A protein surface crowded with arginine, lysine and glutamine poses an awkward chemical problem. Its long, polar side chains are comfortable in water, and a binder that covers them must compensate for the water it displaces. The site considered here, on the 16S rRNA (guanine(966)-N(2))-methyltransferase RsmD from Bacillales, combined such a surface with a small nonpolar patch.

Target sequence: MRVISGDCKGIPLRAVPGTNTRPTTDKVKESMFNIIGPYFDGGFVVDLFAGSGSLGIEALSRGMDHGYFVDRDRKAVQTIQQNLEKCRLLERATILPLDAKKAVERLAEIEEKIDLLFVDPPYKELRFYTLVEKLDELALLSERTTVVCEHDKGNTLPLTFGNFRCTRTEIYGQIALSFYHHEEN

Starting minibinder, 71 residues: MSLSKEEIRELVSKFMGEDSPEAARRLAEGLRDPGLSEEVYNILIAAANGELKDDPDDTYAMWVEFQRFLQ

Computed backbone of the complex, before any changes:
């Protein structure tokens, strides 16, 4: 896998050693960023189940100012570090080696709103996606936030998480990307 | 003997990414003075003895302390 576009375009990214999960393909990542970008004019990105960091790194390469990379797995943490070093992005990233629930609590301490949130858990259980609602309750999301949830196409996610509503779902083989935005009042 | 920043970076990579017991032992012995907490030292010694449990709370504690030596 590699960085598709932006300042780090073409840089190959390492996969997490010993993982059994399939990484997001370059085609799916390209399609995702065509929907949410293709480029950003600053902002704060959170990759809540970062794995190799591929999604958060792509967002930084395309113009996000700073990224939080969350993963509880020790080998994933090291992989994220190595990929950020390769892309020269260490100064624009913070790695949180925590489970996602603890990371949400830690993020509440920063007093910055998330502009782009990726939710791609290794196990596609609803409880991981409801962390979006928790982040909304903690006032970490705003009217400008985009949430991207990757899930199995047969595992339909709720229409809403707090004030955020699913505005689009795209299917790629056996996976789906669901995009959530703040509800208009 | 003091580990250089480059040696620390290499040992952290081997320990965190490859589960090297030797890297864990070298970090425990080389980073003890100053700055490793007793908690992180004990985690590294357990890892050096093949007894690492891969607890996320331990991963966090170690990561925070390693960053102090690499920053």
């Amino acid at each position: 896998m590699r960085v598709i576009s932006g300042d780090c375009k073409g840089i190959p990214l390492r996969a997490v050693p010993g993982t059994n999960t399939r990484p997001t393909t370059d085609k799916v990542k390209e399609s995702m960023f065509n929907i949410i970008g293709p480029y950003f004019d600053g902002g704060f990105v959170v990759d809540l189940f970062a794995g190799s960091g591929s999604l958060g790194i792509e967002a930084l390469s395309r113009g996000m100012d700073h990224g939080y990379f969350v993963d509880r797995d020790r080998k994933a943490v090291q992989t994220i570090q190595q990929n950020l070093e390769k892309c020269r992005l260490l100064e624009r990233a913070t790695i949180l080696p925590l489970d996602a629930k603890k990371a949400v609590e830690r993020l509440a301490e920063i007093e910055e709103k998330i502009d782009l949130l990726f939710v791609d858990p290794p196990y596609k259980e609803l409880r991981f996606y409801t962390l979006v609602e928790k982040l909304d309750e903690l006032a970490l999301l705003s009217e400008r936030t985009t949430v991207v949830c990757e899930h199995d196409k047969g595992n339909t996610l709720p229409l809403t998480f707090g004030n955020f509503r699913c505005t689009r779902t795209e299917i790629y083989g056996q996976i789906a990307l669901s995009f959530y935005h703040h509800e208009e009042n | 003997m003091s580990l250089s920043k480059e040696e620390i970076r290499e040992l952290v990579s081997k320990f965190m990414g490859e589960d090297s017991p030797e890297a864990a032992r070298r970090l425990a012995e080389g980073l003890r003075d100053p700055g490793l907490s007793e908690e992180v030292y004990n985690i590294l010694i357990a890892a050096a003895n093949g007894e690492l449990k891969d607890d996320p709370d331990d991963t966090y504690a170690m990561w925070v302390e390693f960053q102090r030596f690499l920053q």

In the starting model, target R74 was surrounded by the binder: D19 and D54 formed salt bridges to it, the backbone of F15 and M16 accepted hydrogen bonds from it, and M16 and T59 lay against it. Y60 and W63, on the binder's fourth helix, covered the nonpolar patch of target V77, I95, P97 and L98.

Every structure described here, and every gain, loss or tie, was a computational estimate rather than a measurement. Each candidate was made from the best design so far, called the baseline, and compared with it.

The first candidate combined S13N, D19Y, D54R and M62W, and was predicted to be a poorer binder than the baseline. Binder S13, in the first helix, had hydrogen-bonded to target Q82, while M62 had only grazed target R74. The two loop swaps removed the carboxylates paired with R74, and one put a positive charge in their place. Repulsion was a plausible cause, but the candidate could not be placed reliably on the target, and no single swap could be blamed.

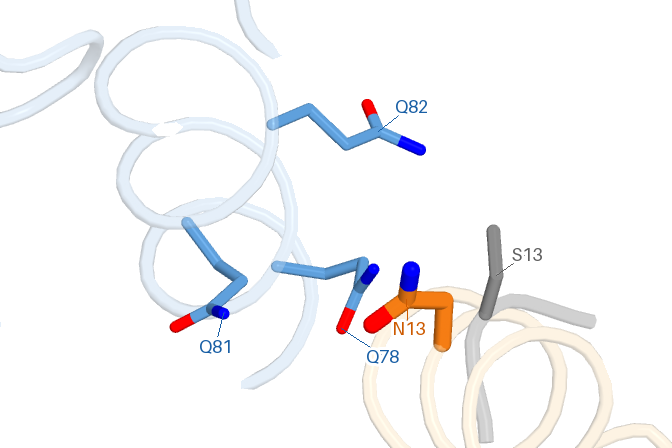
Binder swap S13N is overlaid on the earlier pose, with the old side chain in gray, the new one in orange and target Q78, Q81 and Q82 in blue. These views use one predicted model apiece and draw its polar contacts as dashes; the discussion ignores those that don't recur across predictions.

The model estimated that F15Y, M16S, D54S and D57L together diminished binding. Binder F15 and M16 had bonded to target R74 through backbone atoms, which a swap can in principle preserve. Serine, however, was probably too short to reproduce the packing of M16 against target R74 and Q78, and it lacked the charge of D54. Binder D57 had merely brushed target K102. The new pose was uncertain, and these effects could not be separated.

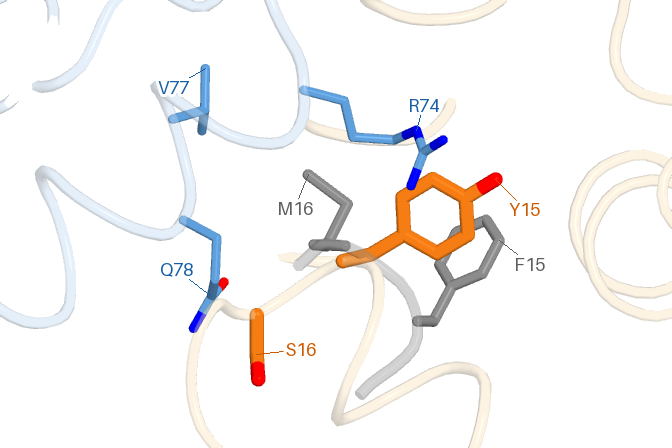
Binder swaps M16S and F15Y are overlaid on the earlier pose beside target R74, V77 and Q78.

M62R alone appeared, by calculation, to impair binding. The methionine, in the binder's fourth helix, had made only marginal contact with target R74, and the arginine received no dependable placement. A positive charge so near R74 may have been unwelcome even at a position that had contributed little contact.

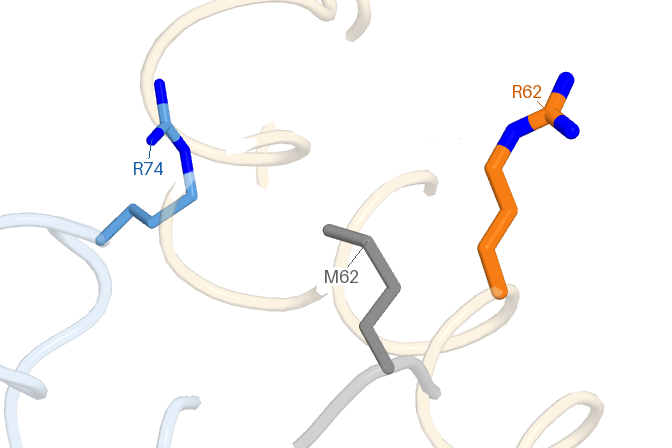
Binder swap M62R is overlaid on the earlier pose near target R74.

The predicted effect of D19N was a weaker interaction. From its loop, binder D19 had formed salt bridges with target R74 and K75. Asparagine has nearly the shape of aspartate but no charge, so although the new contacts were unresolved, the comparison suggested that the charge itself mattered.

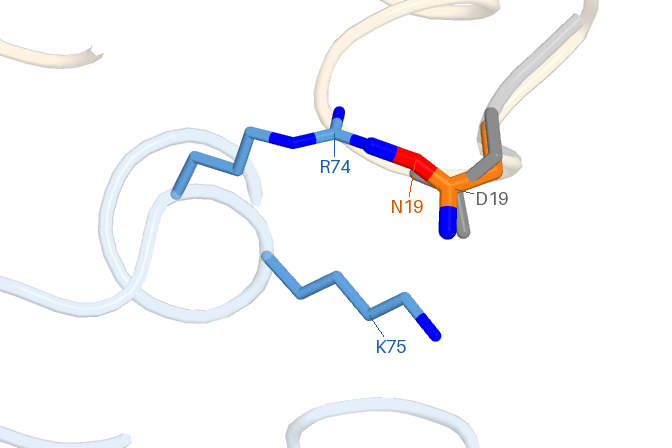
Binder swap D19N is shown with target R74 and K75.

The binder with Y60V was expected to bind less avidly than the baseline. Its tyrosine had rested on target P97 and L98 and hydrogen-bonded to target R106. No trustworthy pose emerged for valine, which is nonpolar but has no hydroxyl and probably could not reach as far across the patch.

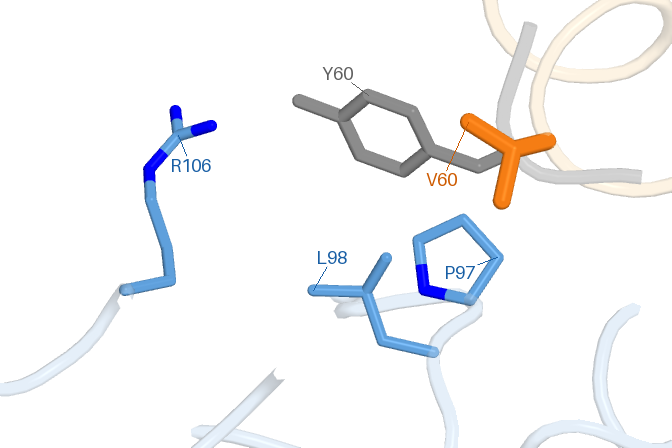
Binder swap Y60V is shown with target P97, L98 and R106.

The binder bearing W63Y was modelled to engage the target more tightly than the baseline. Tryptophan had lain against target V77, Q81, I95 and P97. Tyrosine kept the contacts with V77, I95 and P97 and formed a hydrogen bond to Q81. A ring tipped with a hydroxyl seemed well suited to this boundary, where nonpolar side chains met a glutamine amide. W63Y was carried forward.

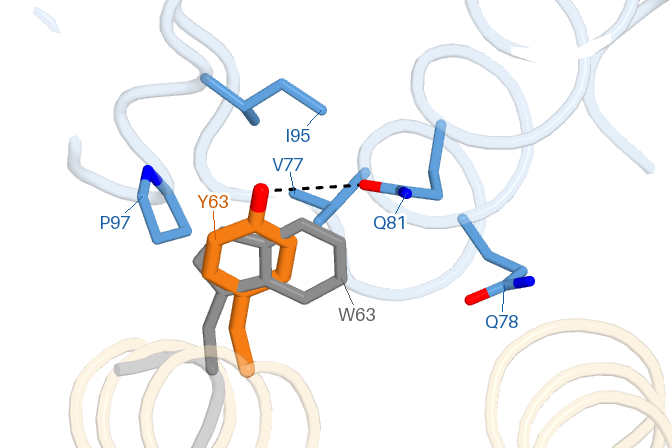
Binder swap W63Y is shown among target V77, Q78, Q81, I95 and P97.

Y63F, at the same position, gave a predicted poorer binder than the new baseline. Phenylalanine retained the ring but lacked the hydroxyl that had bonded to target Q81. Its pose was unsettled, yet so small a chemical change supported the inference that tyrosine's polar tip was useful.

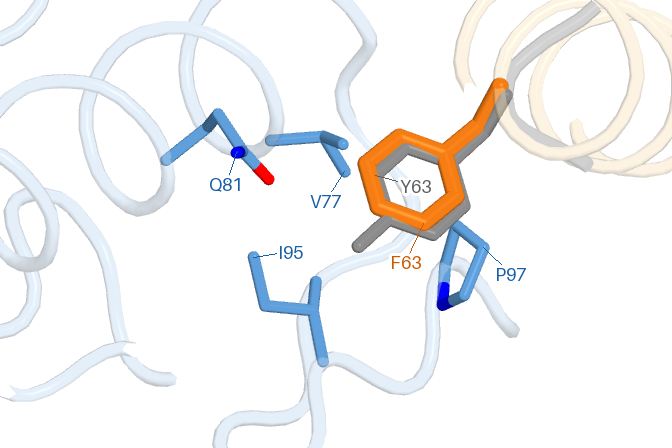
Binder swap Y63F is shown with target V77, Q81, I95 and P97.

By the model's estimate, Y60A reduced binding. In this baseline, binder Y60 still covered target P97 and L98, although its hydrogen bond to target R106 was no longer evident. The alanine candidate could not be positioned with confidence. Taken with valine, it suggested that the broad surface of the ring was worth keeping even without that bond.

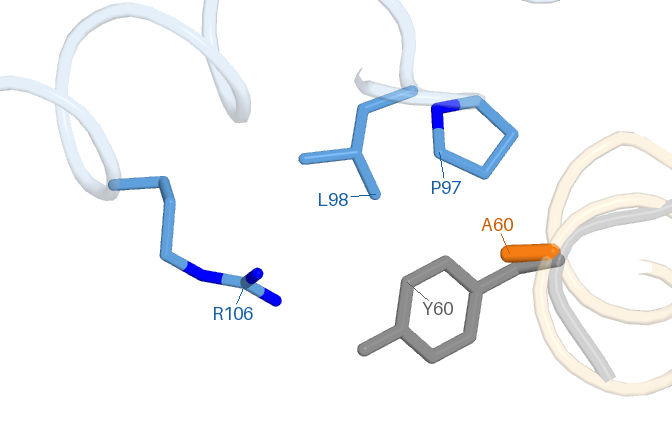
Binder swap Y60A is shown with target P97, L98 and R106.

T59I appeared in the calculations to hinder binding. Binder T59, in the fourth helix, had sat against target R74. Isoleucine shares threonine's branched shape but is larger and has no hydroxyl, so it may have crowded the arginine or made its surroundings too nonpolar. Without a reliable pose, both readings remained open.

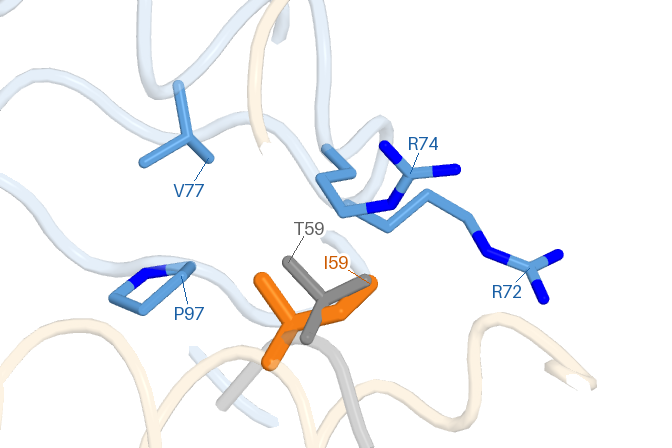
Binder swap T59I is shown with target R72, R74, V77 and P97.

The computed consequence of G17L was a stronger interaction. Glycine, in the binder's first helix, had only skimmed target P17, R74, K75 and Q78, whereas leucine settled against P17, K75 and Q78. Lysine and glutamine carry their polar ends on hydrocarbon stems, which, together with a proline ring, can offer a nonpolar surface. Leucine probably exploited that surface and may also have steadied the helix. G17L joined the baseline.

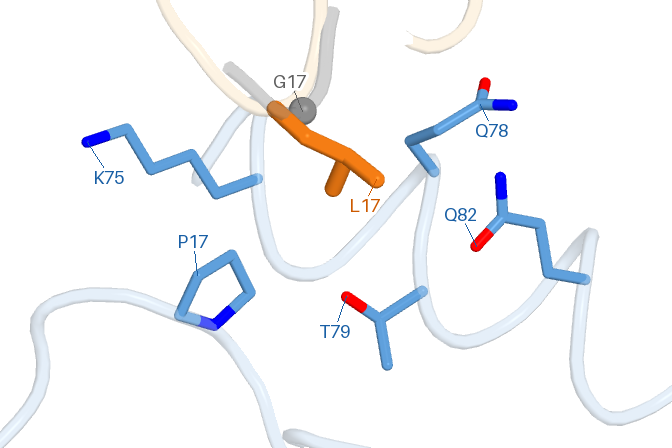
Binder swap G17L is shown with target P17, K75, Q78, T79 and Q82.

With S20D, the binder was expected to bind about as avidly as the baseline. Neither serine nor aspartate made lasting contact with the target from this loop position. Extra negative charge apparently offered little without a partner, even beside a basic site. The swap was not retained.

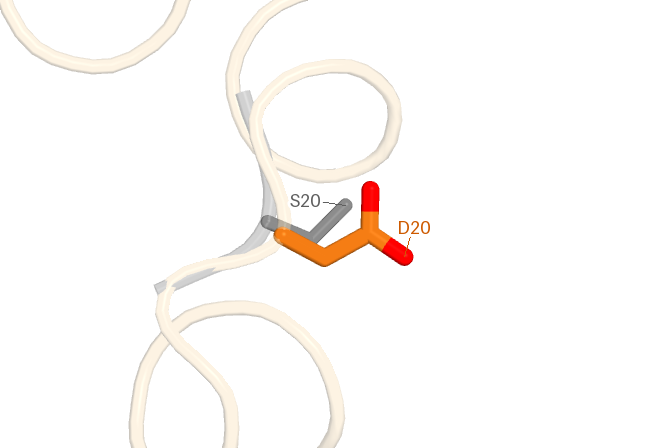
Binder swap S20D is shown with no target residue close enough to draw.

The candidate bearing M16F, L17T, P56D and T59I was predicted to engage the target far less tightly than the baseline. All four original residues had supplied packing: M16 against target R74 and Q78, L17 against P17, K75 and Q78, P56 against R72, and T59 against R74. No credible pose was found. Disturbing both contacting helices at once probably spoiled the fit, though only T59I had been tested, and found unfavorable, on its own.

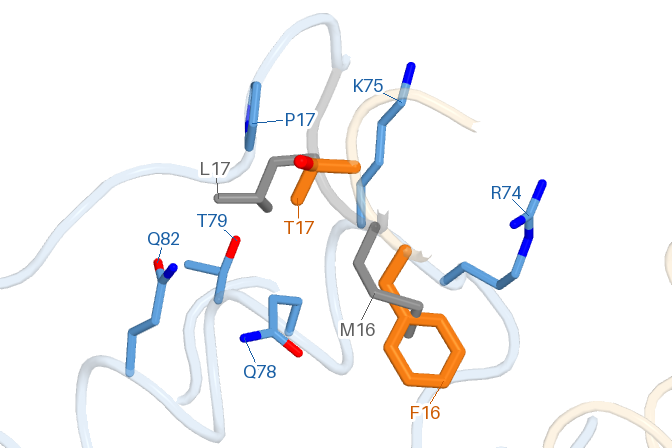
Binder swaps L17T and M16F are shown with target P17, R74, K75 and Q78.

D19Y, D54E, P56Y and T59W together yielded what was computed to be a much poorer binder. D54E preserved the charge that had paired with target R74, but D19Y removed the one shared by target R74 and K75. Large rings also replaced the compact residues lying against target R72 and R74. Lost charge pairing and crowding were both plausible, but the model could not settle on a pose to distinguish them.

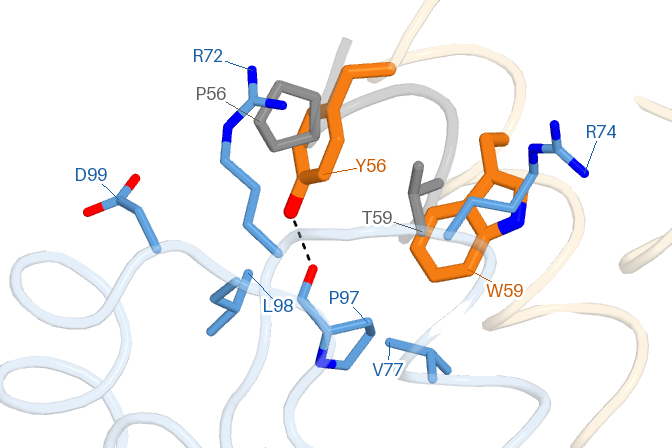
Binder swaps T59W and P56Y are shown with target R72, R74, V77, P97, L98 and D99.

The model estimated that L3I, S20D, P21R and F69L together boosted binding. None of these binder positions touched the target consistently before or after; 3 and 20 lay in loops, 21 in the second helix and 69 in the fourth. Elsewhere, binder Y63 gained packing against target Q81. An indirect adjustment of the binder was possible, but the contacts did not reveal which swap helped. All four were carried forward, including the previously neutral S20D.

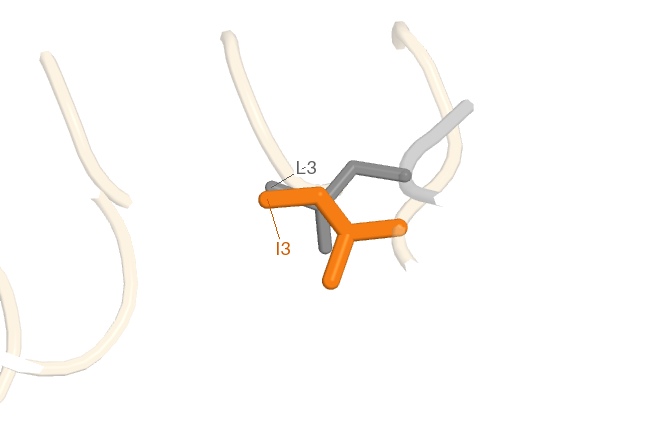
Binder swap L3I is shown with no target residue near enough to include.

Y63K appeared, in the prediction, to impair binding severely. The tyrosine had contacted target V77, Q81, I95 and P97 and hydrogen-bonded to Q81, while the lysine had no dependable pose. Lysine can donate hydrogen bonds, but a flexible, charged chain was presumably a poor substitute for a ring over this largely nonpolar patch.

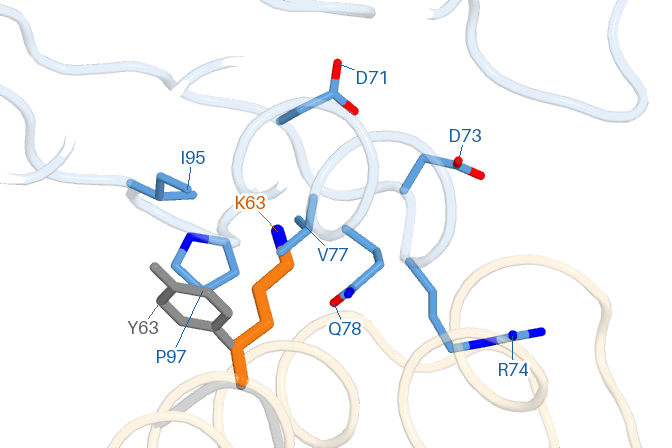
Binder swap Y63K is overlaid on the earlier pose near target D71, D73, R74, V77, I95 and P97.

The key prediction for L17Y was that it greatly weakened the interaction. Leucine had nestled against target P17, K75 and Q78. Tyrosine lay against target R14, P17, Q78 and T79 and formed hydrogen bonds to R14 and the backbone of A15. However, it gave up K75, and binder Y63 lost its packing against target Q81. The larger ring may have shifted the binder, although these contacts did not readily explain so large a decline. New hydrogen bonds were no guarantee of a better design.

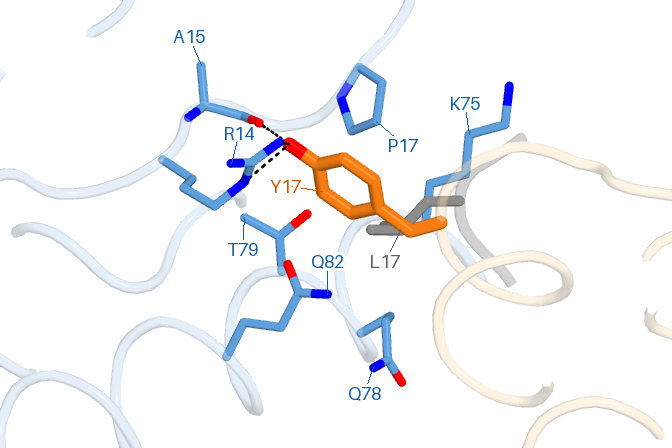
Binder swap L17Y is shown with target R14, A15, P17, K75, Q78 and T79.

The binder with T59D was expected to bind far less avidly than the baseline. Threonine had rested against target R74, and no secure pose was obtained for aspartate. Although an acid might seem a natural partner, that arginine was already paired with binder D19 and D54. Another carboxylate may have repelled them or been costly to strip of water. Together with T59I, the result pointed toward a small, neutral, polar residue here.

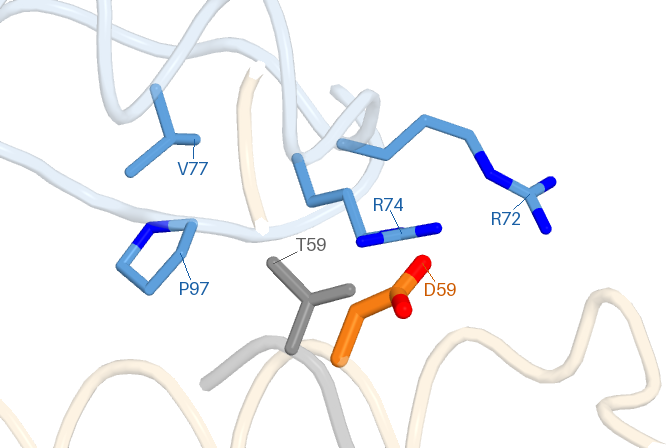
Binder swap T59D is shown with target R72, R74, V77 and P97.

The binder bearing P34R was modelled to engage the target more tightly than the baseline. Neither residue made persistent contact with the target from this loop, so the contacts left the gain unexplained. Replacing proline may have altered the loop's preferred shape. P34R was kept.

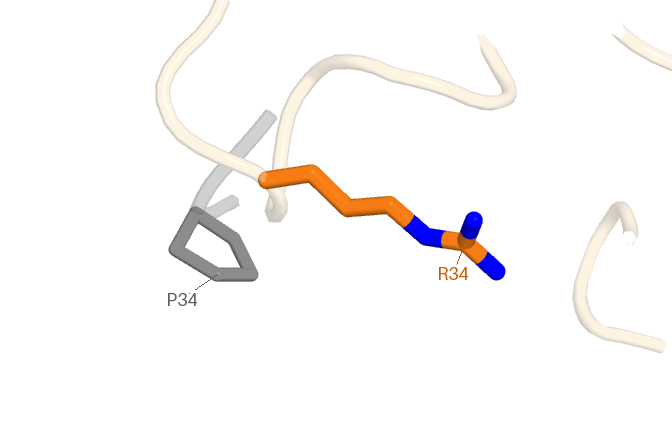
Binder swap P34R is shown with no target residue within drawing distance.

That candidate was the best overall, carrying L3I, G17L, S20D, P21R, P34R, W63Y and F69L. It was predicted to be a far better binder than the starting design, and its interface was modelled with confidence.

Final sequence: MSISKEEIRELVSKFMLEDDREAARRLAEGLRDRGLSEEVYNILIAAANGELKDDPDDTYAMYVEFQRLLQ

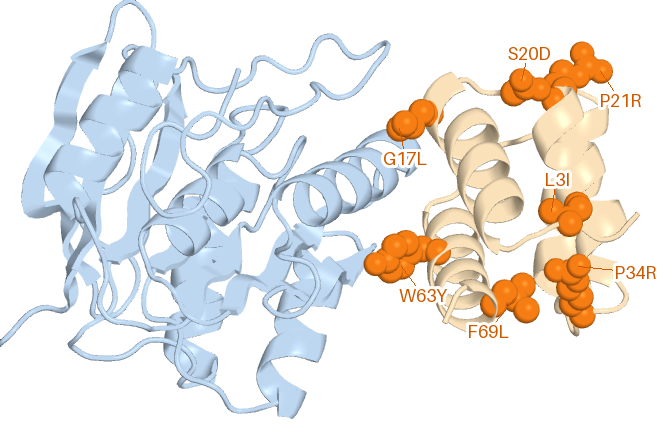
The final complex is shown with the target in pale blue, the binder in pale orange and the side chains that differ from the start as orange spheres.

The predictions favored a binder that enclosed target R74. Aspartates at binder positions 19 and 54 supplied the salt bridges, with D19 also reaching target K75; only position 19 was tested alone. The backbone of binder F15 and M16 provided hydrogen bonds, while M16, L52 and a small, neutral T59 lay against the arginine. Around this center, the favored design placed a medium-sized aliphatic side chain, L17, against target P17, K75 and Q78, and retained S13 bonded to target Q82 and P56 against target R72. Over the nonpolar patch, the predictions preferred aromatic rings: binder Y60 on target P97 and L98, and binder Y63 on target V77, I95 and P97, with its hydroxyl available to Q81.

On the binder, the predictions disfavored neutralizing position 19, shrinking 60, introducing arginine at 62, putting tyrosine at 17, replacing T59 with a bulkier or acidic residue, and depriving 63 of its hydroxyl or its ring. Swaps away from the interface could also improve predicted binding, but at the site itself, charge seemed useful only where it had a well-placed partner, and bulk only where it fitted.